# Side-chain swaps in a minibinder against molybdopterin synthase

The target was the catalytic subunit of a bacterial molybdopterin synthase.

Target sequence: MILVDITDSVLDPLIALGHCCADSHGAADLFIGRVRNLNEGRPVTAVSYDLHPVLCRNIFEKISQEALEQWGEHIHVFLAHRQGRLDVGEASVIAAVSSPHRAHSFEACRYLVEQMKVRAPIWKQEHYVDGDSEWIKGHVLRNPA

Starting binder: RRIFNVEFDGEDNHEEVFSLIDRIFSENGLDEEDSIEDAYFYEKNGKWVLELEVAEDVFEIRR

Every structure and binding outcome here was predicted by computation, and none was measured.

## D to Y at position 12, D to T at 34, E to R at 51

The binder's loop residues D12 and D34 and strand residue E51 had no steady target contacts. The predicted effect of swapping all three was strongly favorable, and this became the working design.

The binder's T34, D31 and E32 gained backbone hydrogen bonds to the target's N58, while Y12 and R51 made no steady contact. A better-seated loop may explain the gain, though no single swap can be credited.

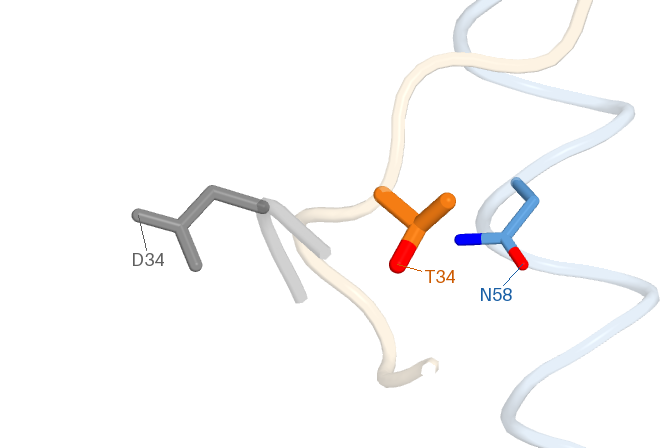
D to T at position 34 beside the target's N58, with the old side chain gray, the new one orange and target residues blue. Only one of the repeated predictions is pictured each time, with dashes for its possible hydrogen bonds; the text goes by what most predictions agree on, which may be fewer bonds.

## D to T at position 31

The binder's D31 made one of those backbone bonds. With threonine there, the candidate was predicted to grip the target far worse.

T31 only grazed the target's V54 and N58, and the bonds from binder positions 31 and 32 disappeared. Aspartate may help shape this loop.

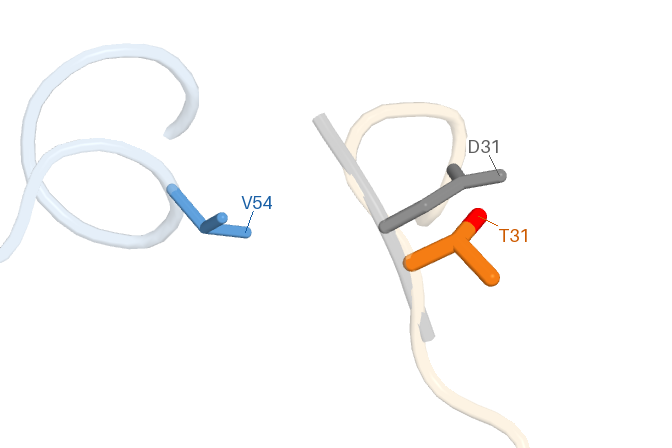
D to T at position 31, near the target's V54.

## E to L at position 32, F to Y at 41, Y to M at 42

The binder's E32 bonded to the target's N58 through its backbone. On strand 2, F41 touched the target's P121 and H139 and made a backbone bond with R142, while Y42 lay against P144. With these swaps, predicted binding went down sharply.

No reliable complex emerged, leaving the responsible swap unclear.

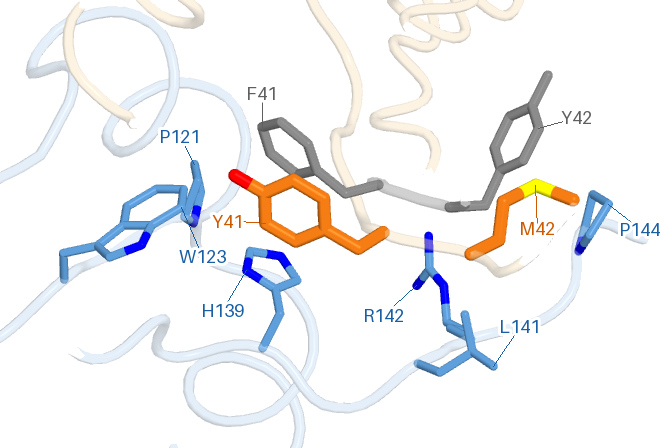
F to Y at position 41 and Y to M at 42, with the target's P121, W123, H139, L141, R142 and P144.

## I to N at position 21, D to Q at 31

The binder's I21, on helix 1, rested against the target's H52, and D31 bonded to the target's N58. What this pair did to predicted binding was weaken it greatly.

The binder's placement became uncertain. Losing a hydrophobic helix contact or disturbing the loop could each account for that.

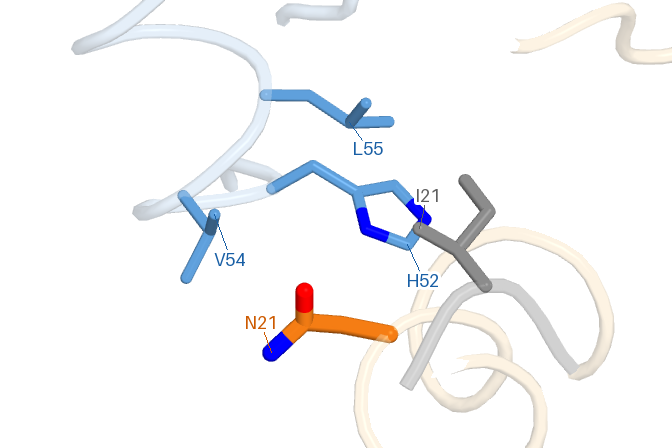
I to N at position 21, with the target's H52, V54 and L55.

## F to Y at position 25, N to D at 45

The binder's F25, on helix 1, lay against the target's V54 and L55, while loop residue N45 had no steady contact. When the binder took on both swaps, its predicted engagement was enhanced, making this the working design.

Y25 kept the hydrophobic contacts and added a hydrogen bond to the target's N58. D45 made no steady contact, so the new hydroxyl was the likelier contributor, although it was not tested alone.

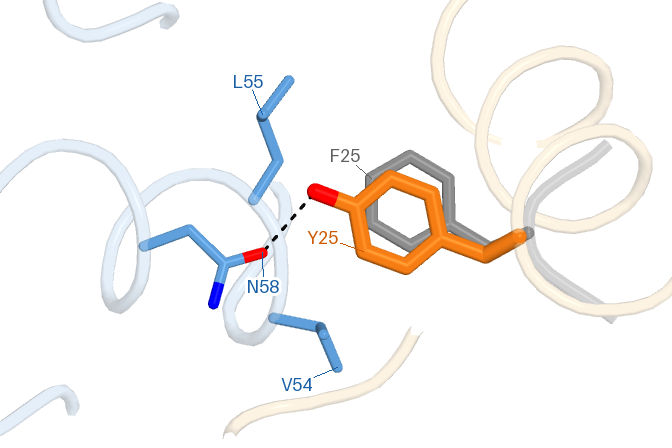
F to Y at position 25, with the target's V54, L55 and N58.

## E to L at position 33, Y to M at 42

The binder's loop residue E33 brushed the target's N58, and Y42 touched the target's P144. The predicted effect of these swaps was strongly detrimental.

L33 had no steady contact. M42 still reached P144, but the binder's F41 lost the target's H139 and R142, suggesting that strand 2 had loosened.

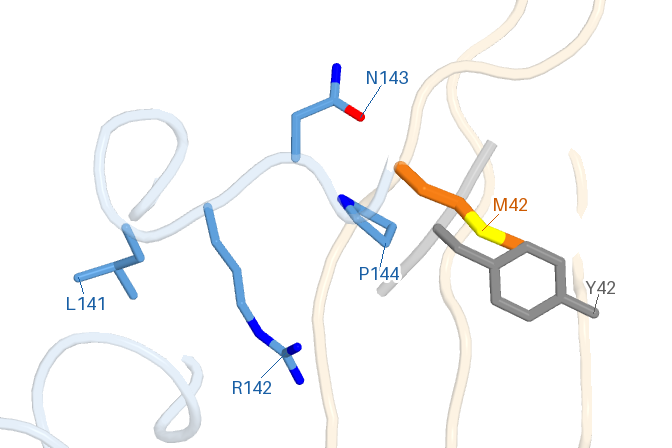
Y to M at position 42, with the target's L141, R142, N143 and P144.

## Y to L at position 25

The binder's Y25 touched the target's V54 and L55 and bonded to N58. With leucine, the candidate was expected to grip far worse.

It had no dependable docking arrangement. Leucine lacks both the ring and the hydroxyl, so hydrophobicity alone was apparently insufficient.

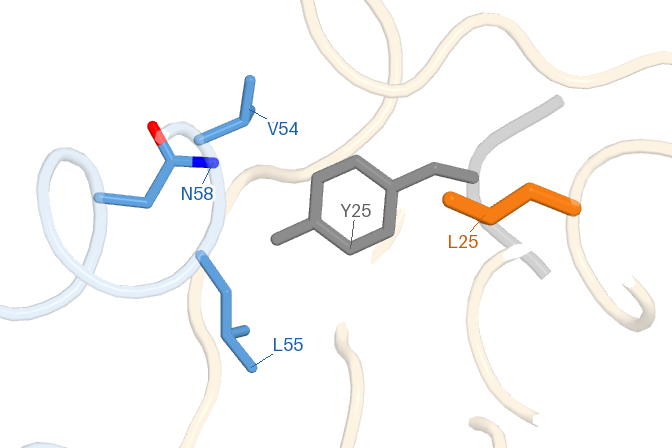
Y to L at position 25, with the target's V54, L55 and N58.

## D to H at position 38

The binder's D38, on strand 2, formed a salt bridge with the target's R142. With histidine, predicted binding went down.

H38 hydrogen-bonded to R142 instead, and the binder's E37 lost its salt bridge to the target's K62. A largely neutral side chain probably suited this basic patch less well.

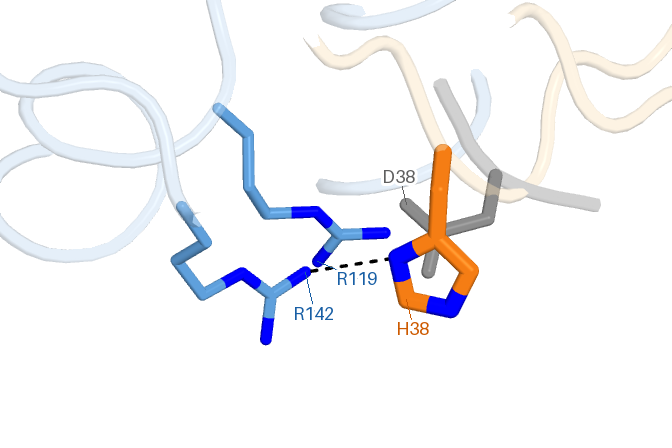
D to H at position 38, with the target's R119 and R142.

## I to F at position 21, D to S at 31

The binder's I21 now touched the target's H52 and L55, and D31 still bonded to N58. These swaps weakened predicted binding considerably.

The complex could not be modelled with confidence. The ring may have crowded the interface, or serine may have unsettled the loop.

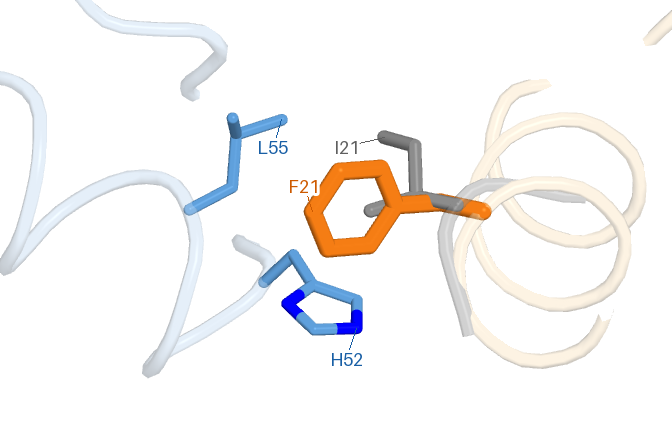
I to F at position 21, with the target's H52 and L55.

## H to Y at position 14

The binder's H14, on helix 1, hydrogen-bonded to the target's D50 and nestled against W123 and W135. With tyrosine, predicted engagement was severely impaired.

No convincing binding mode remained. The longer side chain probably could not reproduce histidine's fit between the acid and the tryptophans.

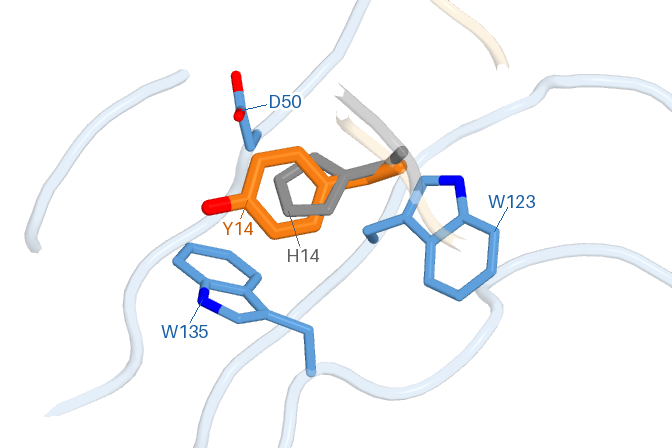
H to Y at position 14, with the target's D50, W123 and W135.

## F to Y at position 18, I to M at 36, F to R at 41

The binder's F18, on helix 1, touched the target's D50, L51, H52 and W123. Its loop residue I36 met the target's N58 and I59, and F41 met P121, H139 and R142. The computed effect of the trio was very unfavorable.

The binder's position was unresolved. Adding polar groups at two hydrophobic contacts was a plausible cause.

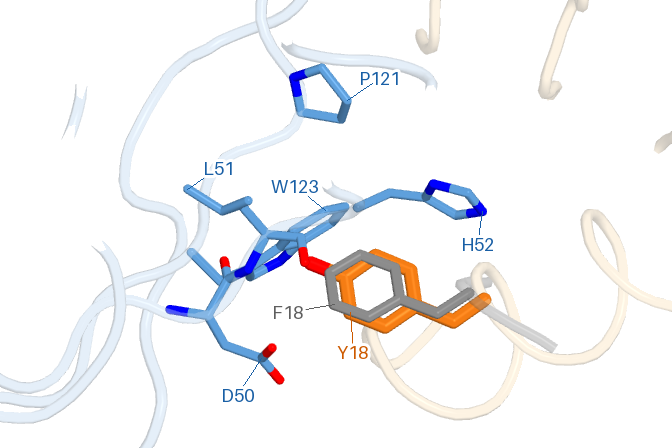
F to Y at position 18, with the target's D50, L51, H52, P121 and W123.

## H to P at position 14

The binder's H14 again started out against the target's D50, W123 and W135. With proline, the modelled grip was far worse.

No trustworthy complex appeared. Proline cannot donate histidine's hydrogen bond and may also have distorted the helix.

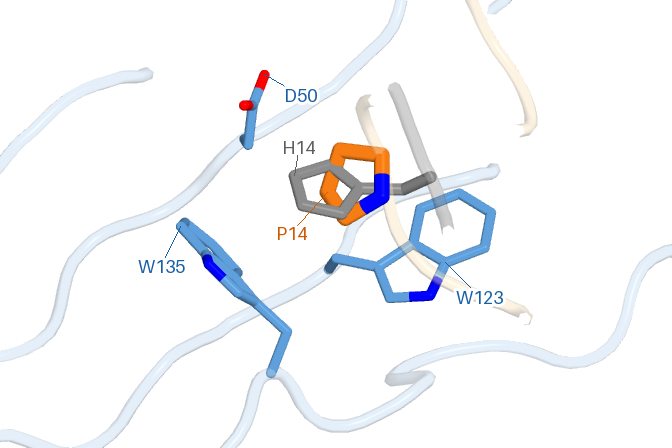
H to P at position 14, with the target's D50, W123 and W135.

## F to L at position 18

The binder's F18 sat against the target's D50, L51, H52 and W123. With leucine, predicted binding went up, and this became the working design.

L18 kept those partners. The binder's V17, Y25 and I36 newly reached the target's W123, H52 and L55, respectively, although F41 lost H139 and R142. The smaller side chain may have let the helix settle closer.

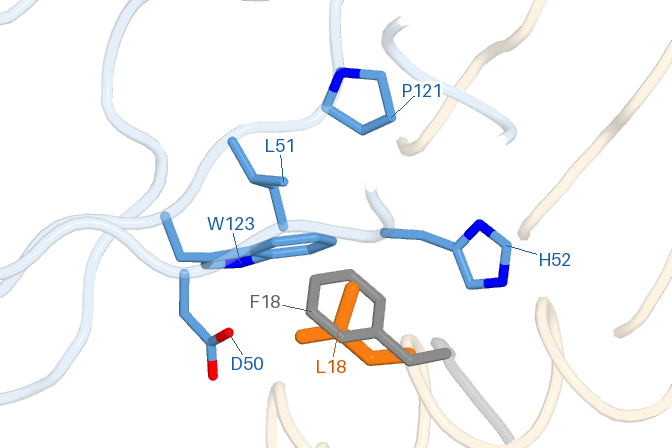
F to L at position 18, with the target's D50, L51, H52, P121 and W123.

## Y to F at position 25, A to P at 39, R to E at 51

The binder's Y25 touched the target's H52, V54 and L55 and bonded to N58. Its A39, on strand 2, met the target's I59, and R51 grazed P144. Together, the swaps greatly weakened predicted binding.

F25 kept the packing but lost the hydrogen bond, P39 additionally touched the target's N58 and K62, and E51 made no steady contact. The missing hydroxyl or a proline-strained strand could have been responsible.

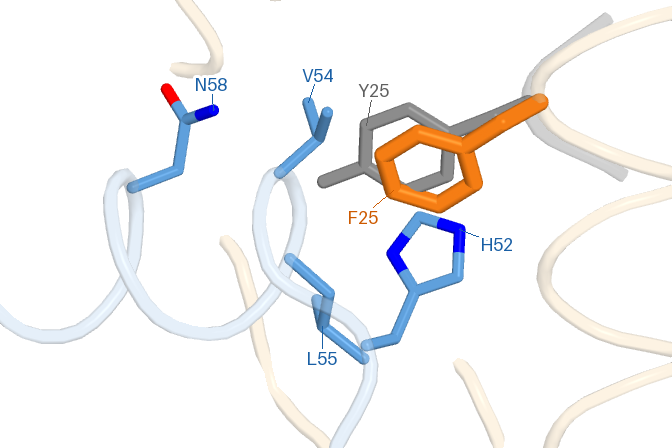
Y to F at position 25, with the target's H52, V54, L55 and N58.

## E to K at position 15, I to V at 36, Y to R at 42

The binder's E15, on helix 1, sat near the target's like-charged D50. Its I36 touched the target's L55 and N58, and Y42 touched N143 and P144. Predicted engagement was roughly preserved, and the working design stayed unchanged.

K15 formed a salt bridge with D50 and V36 kept its contacts, but R42 only skimmed N143 and the binder's D38 lost its salt bridges. Gains and losses may have cancelled.

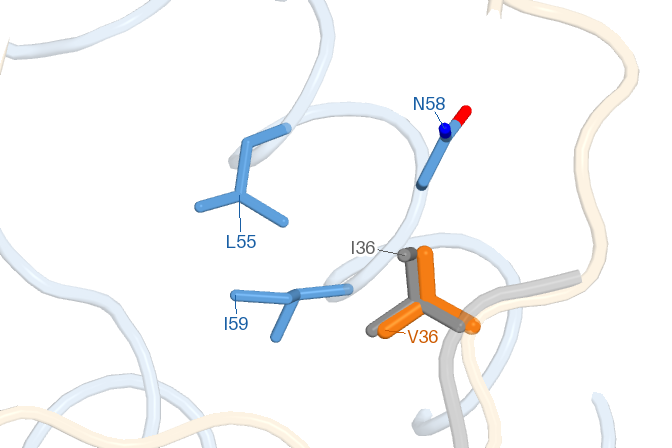
I to V at position 36, with the target's L55, N58 and I59.

## L to F at position 18, D to T at 31, D to A at 38

The binder's L18 touched the target's D50, L51, H52 and W123, D31 bonded to N58, and D38 paired with the target's R119 and R142. The predicted effect was strongly detrimental.

F18 and T31 kept those contacts, but A38 lost both salt bridges, and the binder's V17 no longer reached W123. Earlier single swaps suggested that all three changes could have contributed.

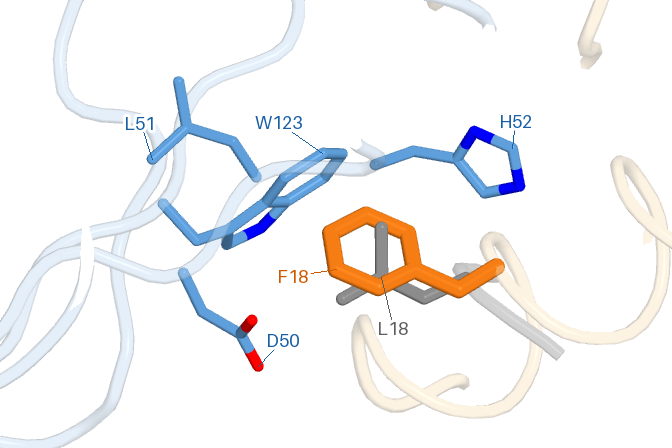
L to F at position 18, with the target's D50, L51, H52 and W123.

## The final design

The best candidate overall came from F to L at position 18 and also carried Y12, Y25, T34, D45 and R51. It was predicted to bind far better than the start, with a confidently modelled interface in which Y12 hydrogen-bonded to the target's W123.

Final binder: RRIFNVEFDGEYNHEEVLSLIDRIYSENGLDEETSIEDAYFYEKDGKWVLRLEVAEDVFEIRR

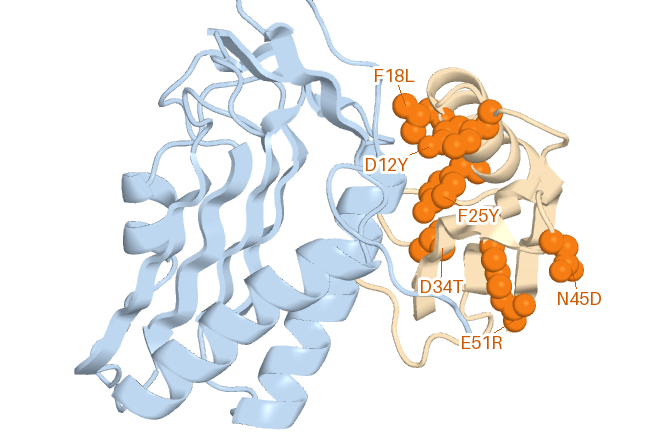
The final complex, with the target pale blue, the binder pale orange and side chains that differ from the start as orange spheres.

## What this target wants

On the binder's first helix, the predictions favored histidine at 14 against the target's D50 and tryptophans, leucine over phenylalanine at 18, and tyrosine at 25 to cover V54 and L55 while bonding to N58. They also favored aspartate at binder position 31 in the loop beside N58, and an acid at 38 facing the target's R119 and R142.

The binder's I21, F41 and Y42 supplied further packing and looked worth keeping, though they were only swapped in combinations. The clearest things to avoid were tyrosine or proline at 14, leucine at 25, threonine at 31 and histidine at 38, each of which lowered predicted binding on its own.